Researcher: The target is an Immunity protein 35 domain-containing protein from Cytophagales.

Target sequence: MLTQEQAQVIALTFITNLAQQANRQYVILEDKIIEKPYAWVFPFNTREYAETGNIRAMVLGTGPIVVNRQTGAALMAPPMPIQQYLAQYEAALSPNPNLSEE

Starting antibody Fv, numbered sequentially along each chain: VH: QVQLVQSGAEVKKPGASVKVSCKASGYTFTRHDTNWVRQAPGQGLEWMGWIDPSLRRINYAQKVQGRVTMTADTSTSTAYMDLRSLRSDDTAVYYCAREPEYPGKKKKKSIDVWGQGTTVTVSS VL: DIVMTQTPLSLSVTPGQPASISCKSSQSLLNYLDDTYLYWYLQKPGQPPQLLIYEVSNRASGVPDRFSGSGSGTDFTLKISRVEAEDVGIYYCMQLNSDSPTFGQGTKVEIK

The predicted pose of the binder on its target:
């Protein structure tokens, strides 16, 4: 099971690659990190938004980086409310009986 | 004191243009978006566009796209709205407004600042 | 554009009585960060609009505590617990969740 620190390195790598492709500066929104039994969730946006709160500096069409705690697999969620997406993400997982019960 | 002061009333004929100014004082002009909102007589508020002077981003309402130009002069802390090809249904009070302060990680109460309004009358 | 629909459009209130104004958006105003940029303004007669409530439920500086905002998703409410004469005017909701801010039609509040 990945710690937050381990999962955050994966998420930082992910958003660094996105930032280079988009020619932008992305940062993890530290105060919005979510821990779930199945995943670490790392919302991100532009450095300007994170530093100023100016909603005009937000990029649209992004979602958080979701890192599977067991596997380390990472994806960028679609741009929808986090709790709604996480319900879909959890429902789509094949439960591992060895992790969930034992 | 935080303030937006607009230019005076204008009377125009159809087909003419109008340029309304909005001078900011008491805050850092380049750190806030400036919006333009109009209100026809007896009607509600209609957003026309915004300009972000620090990032040089602009967005116009679809209804006025192609007829409006919004600019800013950071050296004088003044925003401008130029509306062309005026029609009688452009008769309105035109407001500039600073967007409410965005919450950062620090506790803030939002302060919203509107100009006094500029009456533009379009009549033949 | 996100359409903001207010009800009622006009409201006549006995002084000291409560008032309630509904604002409904054509799509959810809950973003991927679970933030909602929904605002309420009051335009008193002959004045520019003034901010009352920011981000659904937070009172702007100097706004009395008889004003409160609530709601989520597509449904939002402004309440005035005891209407006073100085509360007369037109109330607007407005959203900043999109790049194209939009206002509700306005609700005129009068004293009867």
């Amino acid at each position: 099971m990945l710690t937050q620190e381990q999962a955050q390195v994966i998420a930082l790598t992910f958003i660094t690659n996105l930032a280079q492709q988009a020619n932008r500066q992305y940062v993890i929104l530290e105060d919005k990190i979510i821990e779930k039994p199945y995943a670490w969730v790392f919302p991100f946006n532009t450095r300007e938004y994170a530093e100023t709160g100016n909603i005009r500096a937000m990029v649209l069409g992004t979602g958080p980086i979701v890192v599977n705690r067991q596997t380390g697999a990472a994806l960028m969620a679609p741009p929808m409310p986090i709790q709604q997406y996480l319900a879909q993400y959890e429902a789509a997982l094949s439960p591992n009986p060895n992790l969930s019960e034992e | 004191q935080v303030q937006l002061v607009q230019s005076g009333a204008e009377v125009k004929k159809p087909g003419a243009s109008v340029k309304v100014s909005c001078k900011a004082s008491g805050y850092t002009f380049t750190r806030h978006d400036t919006n333009w909102v109009r209100q026809a007589p007896g009607q509600g508020l209609e957003w026309m566009g915004w300009i972000d002077p620090s990032l040089r981003r602009i967005n116009y309402a679809q209804k006025v796209q192609g007829r409006v130009t919004m600019t800013a002069d950071t050296s004088t802390s003044t925003a401008y709205m130029d509306l062309r090809s005026l029609r009688s249904d452009d008769t309105a009070v035109y407001y500039c407004a600073r967007e409410p302060e965005y919450p950062g990680k620090k506790k803030k109460k939002s302060i919203d600042v509107w100009g006094q309004g500029t009456t533009v009358t379009v009549s033949s | 554009d996100i359409v903001m629909t207010q009800t009622p459009l006009s409201l006549s209130v006995t002084p000291g009585q409560p008032a309630s104004i509904s604002c409904k958006s054509s799509q959810s105003l809950l973003n991927y960060l679970d933030d909602t940029y929904l605002y309420w303004y009051l335009q008193k007669p002959g004045q520019p609009p003034q901010l009352l409530i920011y981000e659904v439920s937070n009172r702007a500086s100097g706004v009395p505590d008889r004003f409160s905002g609530s709601g989520s998703g597509t449904d939002f409410t402004l309440k005035i617990s005891r209407v006073e004469a100085e509360d007369v005017g037109i109330y607007y909701c407005m959203q900043l969740n999109s790049d194209s801010p939009t206002f509700g039609q306005g609700t005129k509040v009068e004293i009867k």

Modeller: Every structure and every effect on binding described here comes from computation, with no experimental measurement behind it.

Researcher: Is predicted binding up, down or flat after light-chain Y37K?

Modeller: Sharply down. In CDR-L1, Tyr37 hydrogen-bonds to target Tyr49 and rests against target Ile55. The lysine variant has no reliable pose. A flexible, charged side chain is probably a poor substitute for a ring that offers both a hydroxyl and a nonpolar face.

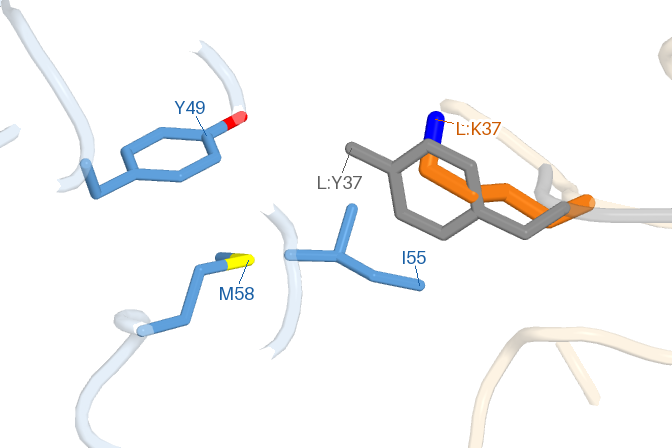
Light-chain Y37K, with the old side chain in gray, the new in orange, and target Tyr49, Ile55 and Met58 in blue. Throughout, dashed lines are the polar contacts of just the one model drawn; the description keeps to bonds found in a majority of the models.

Researcher: Would the antibody be expected to bind better or worse after heavy-chain E101T?

Modeller: Worse, apparently. Glu101, in CDR-H3, has no consistent contact with the target, yet the threonine variant cannot be placed with confidence. The contacts don't explain the loss.

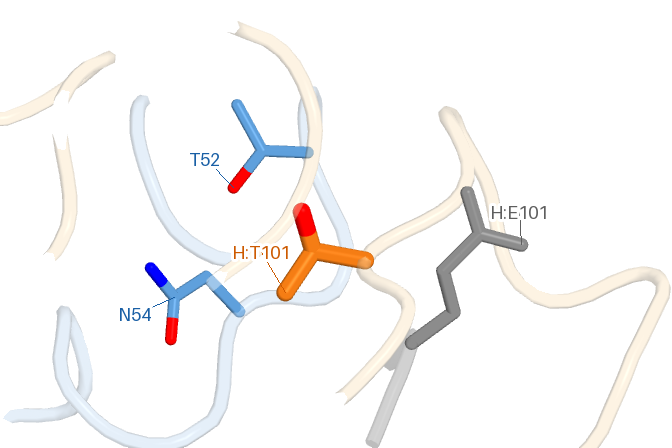
Heavy-chain E101T, shown with target Thr52 and Asn54.

Researcher: If we make light-chain L33Y and D99Y, do we lose affinity?

Modeller: Yes, predicted affinity falls. Leu33 in CDR-L1 nestles among target Leu29, Lys32, Pro43 and Tyr49, while Asp99 in CDR-L3 only grazes target Arg56. The variant's pose is uncertain. Tyrosine may crowd the leucine's niche, but either mutation could be responsible.

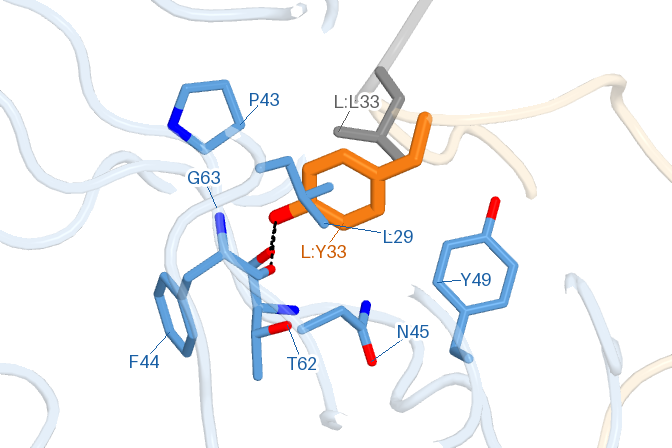
Light-chain L33Y, shown with target Leu29, Pro43 and Tyr49.

Researcher: How does a variant with heavy-chain Y102F and light-chain Y32F compare with the starting design?

Modeller: It is predicted to bind much more tightly, and becomes the working design. Light-chain Tyr32 hydrogen-bonds to target Asn45 and the Phe44 backbone. Without the hydroxyl, the ring lies against target Met58, Leu60, Thr62, Pro79 and Met80, a largely nonpolar patch that plausibly suits it better.

In CDR-H3, residue 102 loses its contacts with target Gly53 and Asn54. Heavy-chain Asp52 also no longer sits close to the like-charged target Glu48. The two mutations share the credit.

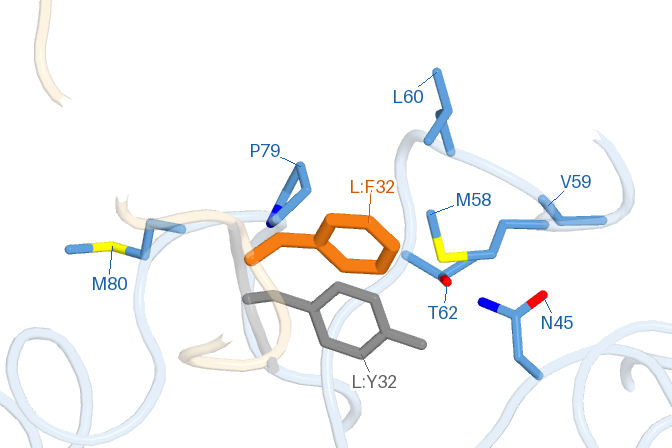
Light-chain Y32F, shown with target Asn45, Met58, Leu60, Pro79 and Met80.

Researcher: Does pairing heavy-chain E101T with light-chain F32I tend to improve or spoil binding?

Modeller: It tends to spoil it, in the predictions. Heavy-chain Thr101 now touches target Thr52, and light-chain Ile32 keeps most of the nonpolar patch. But the pose shifts, and light-chain Tyr37 loses its hydrogen bond to target Tyr49 while light-chain Leu96 leaves target Ile55. E101T was unfavorable alone, so isoleucine need not be the cause.

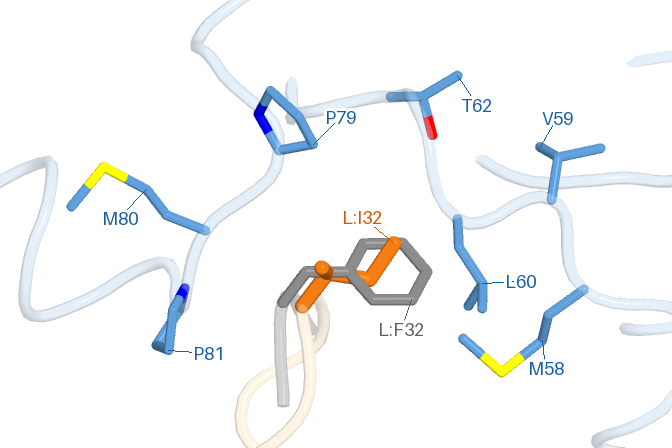
Light-chain F32I, shown with target Met58, Leu60, Pro79 and Met80.

Researcher: Up, down or flat after heavy-chain E99D and K106S with light-chain F32Y?

Modeller: Predicted binding is far down. In CDR-H3, Asp99 forms a salt bridge with target Arg56, which Glu99 only brushed, and position 106 has no steady contact either way. Light-chain Tyr32 returns to target Phe44 and Asn45, abandoning the nonpolar patch. The pose shifts, and light-chain Asp34 loses target Ile82 and Gln83. I suspect the restored hydroxyl, though this step doesn't isolate it.

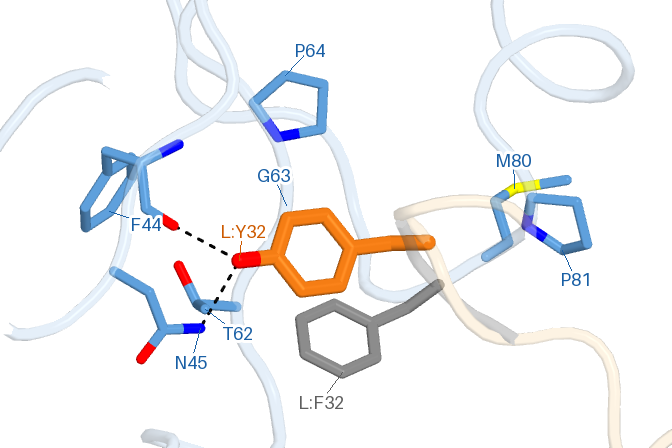
Light-chain F32Y, shown with target Phe44, Asn45 and Gly63.

Researcher: Would it bind better or worse with heavy-chain F102H and light-chain F32I?

Modeller: Much worse, by prediction, with no dependable pose. Heavy-chain Phe102 has no steady contact to lose, whereas light-chain Phe32 covers the patch around target Met58. Neither mutation can be blamed separately.

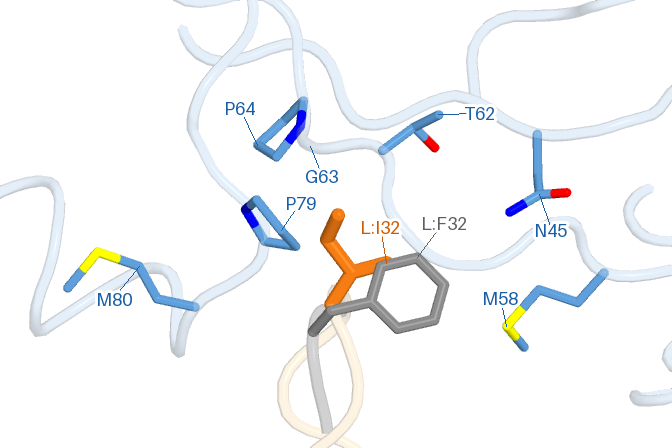
Light-chain F32I, shown with target Met58, Pro79 and Met80.

Researcher: If we combine heavy-chain F102H with light-chain Y37K, do we lose affinity?

Modeller: Yes, the computed loss is large, and the pose is again unresolved. The variant lacks the light-chain tyrosine that meets target Tyr49 and Ile55. Y37K was very damaging alone, so we learn little about the histidine.

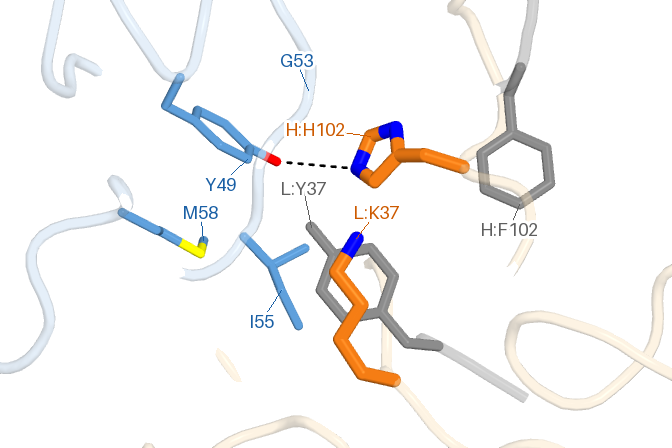
Light-chain Y37K and heavy-chain F102H, shown with target Tyr49, Gly53 and Ile55.

Researcher: Describe how a variant with heavy-chain D52V, F102H and K106Y compares with the working design.

Modeller: It is expected to bind more tightly, and all three mutations are carried forward. Each of these positions goes from no steady contact to touching the target. Val52 in CDR-H2 lies against target Arg56, and Tyr106 against target Glu51. His102 packs against target Tyr49 and Gly53, hydrogen-bonding to the tyrosine and, backbone to backbone, to the glycine.

Histidine offers a ring with polar nitrogens, which may suit this spot. Its earlier poor showings could reflect the accompanying mutations, but its own contribution is not isolated.

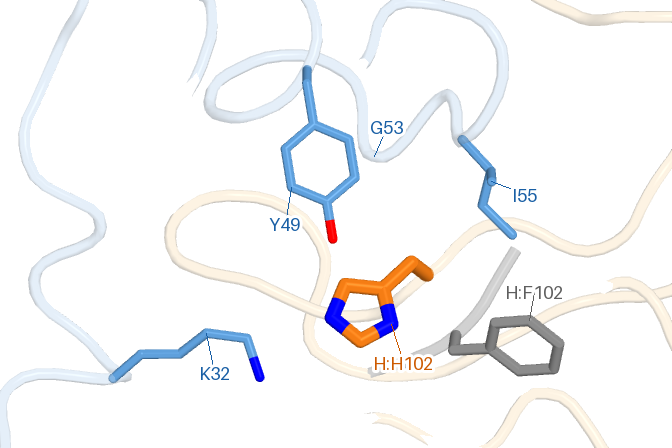
Heavy-chain F102H, shown with target Tyr49 and Gly53, with the old binder laid onto the new pose.

Researcher: Do heavy-chain R57E and H102E tend to improve or spoil binding?

Modeller: They are predicted to spoil it badly, leaving no trustworthy pose. Arg57 in CDR-H2 donates a hydrogen bond to the backbone of target Arg56, which glutamate's side chain cannot do. Glu102 replaces the ring against target Tyr49 and may bring negative charge too near target Glu51.

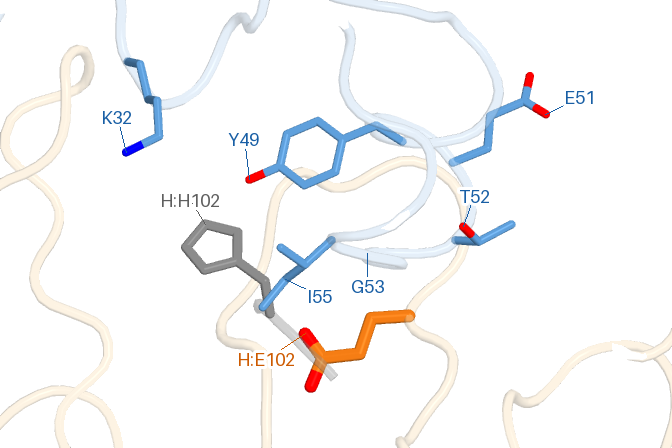
Heavy-chain H102E, shown with target Tyr49, Glu51 and Gly53, with the variant laid onto the earlier design's pose.

Researcher: Is binding up, down or flat after heavy-chain H102N and Y106I?

Modeller: Down, as modelled. Asn102 only skims target Thr52 and Gly53, losing both of histidine's hydrogen bonds, and Ile106 loses the contact with target Glu51. Polarity alone seems insufficient at 102, although both rings go at once.

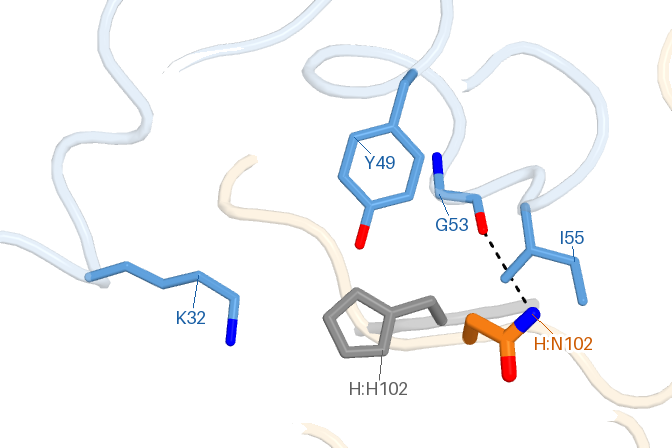
Heavy-chain H102N, shown with target Tyr49 and Gly53.

Researcher: Would it bind better or worse after heavy-chain G104T?

Modeller: Better, the prediction says, and Thr104 joins the working design. In CDR-H3, the glycine only grazes target Asp31, and the threonine only grazes target Ala50 through Gly53. The gains lie elsewhere: heavy-chain Arg31 forms a salt bridge with target Glu48, heavy-chain Glu101 meets target Gly53, and light-chain Tyr37 reaches target Met58. Threonine may restrict the loop's flexibility and help its neighbors settle.

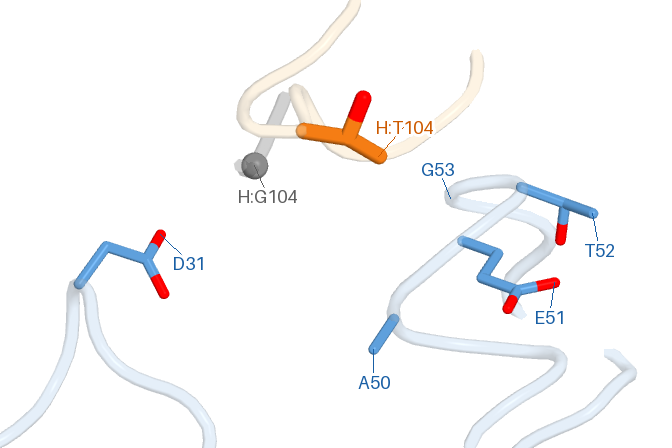
Heavy-chain G104T, shown with target Asp31 and Ala50 through Gly53.

Researcher: If we make light-chain D35E and L96A, do we lose affinity?

Modeller: Yes, predicted affinity falls steeply, and no convincing pose emerges. Asp35 in CDR-L1 forms a salt bridge with target Lys32. Leu96 in CDR-L3 leans on target Ile55, and its backbone hydrogen-bonds to target Arg56. Glutamate keeps the charge but changes the reach, while alanine removes most of the nonpolar side chain. Either could matter.

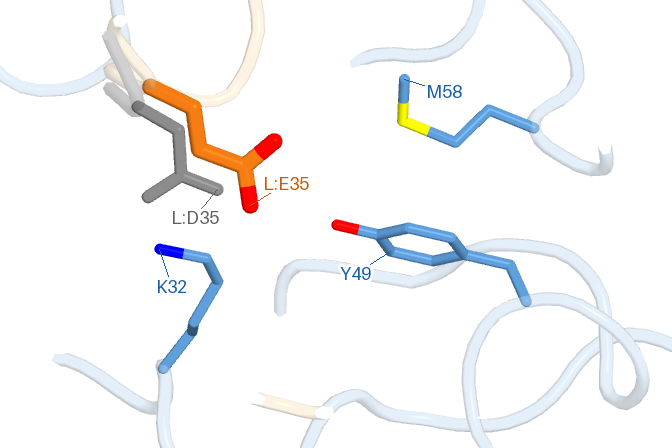
Light-chain D35E, shown with target Lys32, with the variant laid onto the earlier design's pose.

Researcher: How does heavy-chain R57D with light-chain F32I and S98W compare with the working design?

Modeller: It is predicted to bind about equally, and the working design stays. Heavy-chain Asp57 loses the hydrogen bond to target Arg56. Light-chain Ile32 touches the same four target residues as phenylalanine, and light-chain Trp98 keeps serine's backbone hydrogen bond to target Arg56. Light-chain Leu33 gains packing against target Lys32, Tyr49 and Met58.

Effects may cancel, but isoleucine looks tolerable here and heavy-chain Arg57 dispensable. That points toward H102E in the earlier loss.

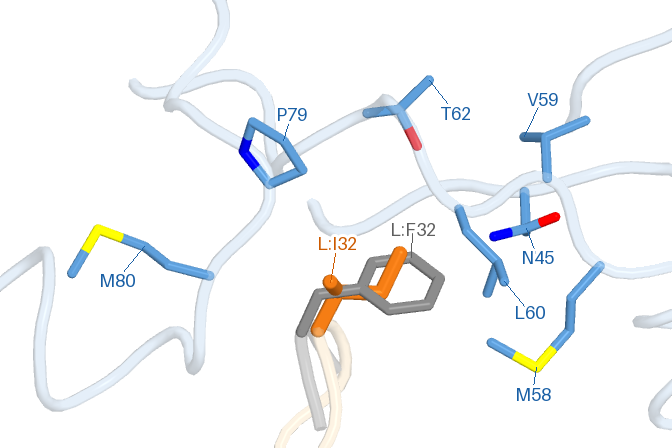
Light-chain F32I, shown with target Met58, Leu60, Pro79 and Met80.

Researcher: Do light-chain F32N and L96S tend to improve or spoil binding?

Modeller: They spoil computed binding severely, and the pose becomes uncertain. Phe32 lies on the patch around target Met58, and Leu96 on target Ile55. Small polar side chains probably cover these nonpolar surfaces poorly, though their effects can't be separated.

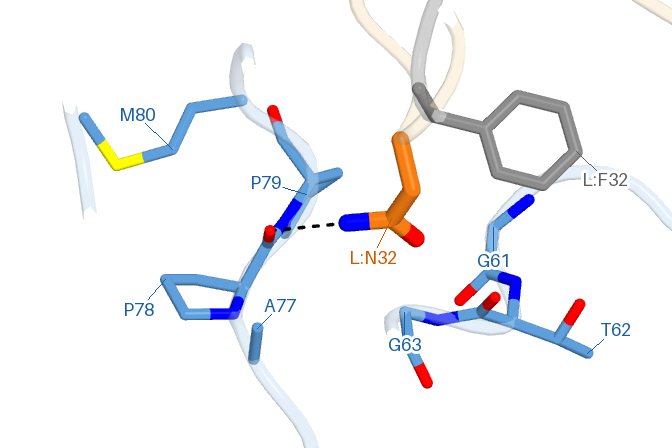
Light-chain F32N, shown with target Thr62, Pro79 and Met80.

Researcher: Up, down or flat after heavy-chain R31K and T104G with light-chain L33F?

Modeller: Far down in the predictions, without a reliable pose. Heavy-chain Arg31, in CDR-H1, forms salt bridges with target Glu48 and Glu51, which lysine may struggle to span. T104G undoes a favorable mutation, and phenylalanine may crowd the site where light-chain Leu33 meets target Leu29. Any of them could contribute.

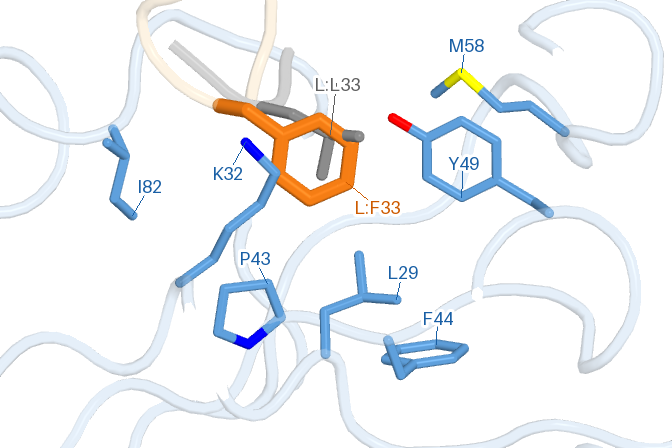
Light-chain L33F, shown with target Leu29, Lys32 and Tyr49.

Researcher: Would it bind better or worse after heavy-chain E99L and K107S?

Modeller: Neither, it is expected to be similar, so these are not kept. Leu99 gives up the salt bridge to target Arg56, and position 107 has no steady contact before or after. Heavy-chain Glu101 gains target Asn54, and light-chain Phe32 gains target Thr62. The bridge seems expendable, perhaps because light-chain Asp99 also pairs with that arginine in the working design.

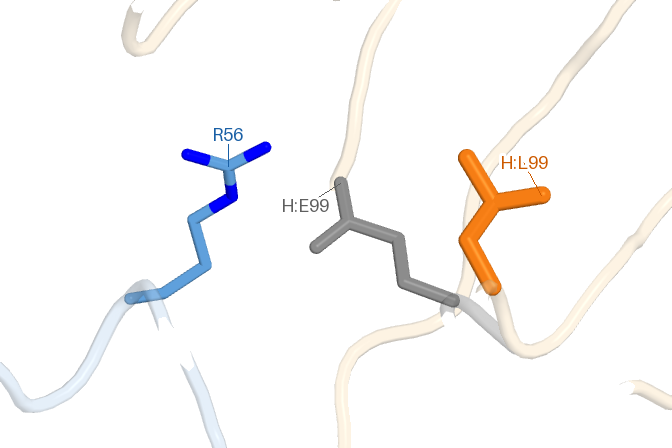
Heavy-chain E99L, shown with target Arg56.

Researcher: If we make light-chain L96V, do we lose affinity?

Modeller: Yes, the predicted drop is large, and the variant cannot be placed confidently. Leu96 supplies packing against target Ile55 and a backbone hydrogen bond to target Arg56. Valine is also nonpolar, but it is shorter and branches nearer the backbone. Reach and shape probably matter, which fits the losses in the alanine and serine variants.

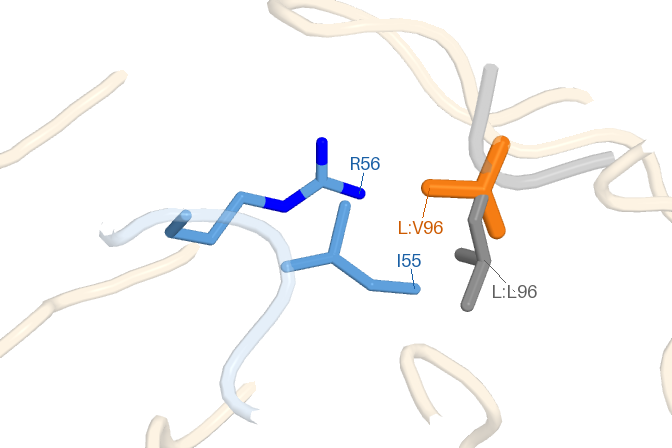
Light-chain L96V, shown with target Ile55 and Arg56, with the variant laid onto the earlier design's pose.

Researcher: Which design comes out best overall?

Modeller: The one carrying heavy-chain D52V, Y102H, G104T and K106Y with light-chain Y32F. It is predicted to bind far better than the start, with a confidently modelled interface.

Its sequence: VH: QVQLVQSGAEVKKPGASVKVSCKASGYTFTRHDTNWVRQAPGQGLEWMGWIVPSLRRINYAQKVQGRVTMTADTSTSTAYMDLRSLRSDDTAVYYCAREPEHPTKYKKKSIDVWGQGTTVTVSS VL: DIVMTQTPLSLSVTPGQPASISCKSSQSLLNFLDDTYLYWYLQKPGQPPQLLIYEVSNRASGVPDRFSGSGSGTDFTLKISRVEAEDVGIYYCMQLNSDSPTFGQGTKVEIK

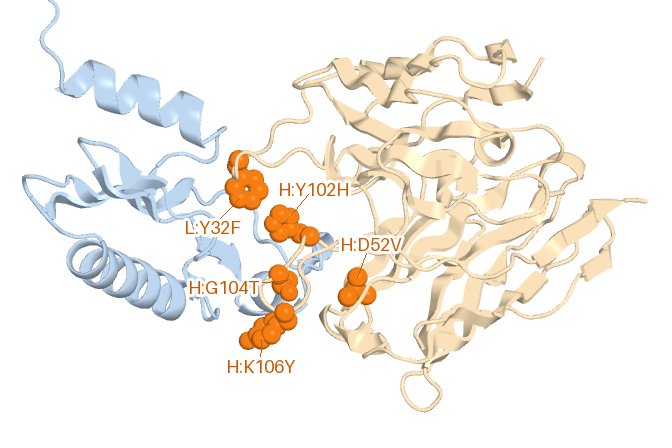
The final complex, with the target in pale blue, the binder in pale orange, and side chains that differ from the start as orange spheres.

Researcher: What does this target want from a binder?

Modeller: On the light chain, the predictions favor a sizeable nonpolar residue at 32 against target Met58, Leu60, Pro79 and Met80. Phenylalanine serves, and isoleucine sometimes does. Single mutations argue for keeping Tyr37 against target Tyr49 and Ile55, and Leu96 against target Ile55. Light-chain Leu33, Asp34 and Asp35 complete that side, with Asp35 pairing with target Lys32.

On the heavy chain, they favor Arg31 facing target Glu48 and Glu51, histidine at 102 beside target Tyr49 and Gly53, threonine at 104, and keeping Glu101. Heavy-chain Trp50 and Val52 flank target Arg56, whose bonds to heavy-chain Arg57 and Glu99 each appear negotiable.

They disfavor lysine at light-chain 37, shorter residues at light-chain 96 and threonine at heavy-chain 101. More tentatively, since the evidence comes from combined mutations, they disfavor polar groups at light-chain 32, aromatic rings at light-chain 33, and glutamate or asparagine at heavy-chain 102.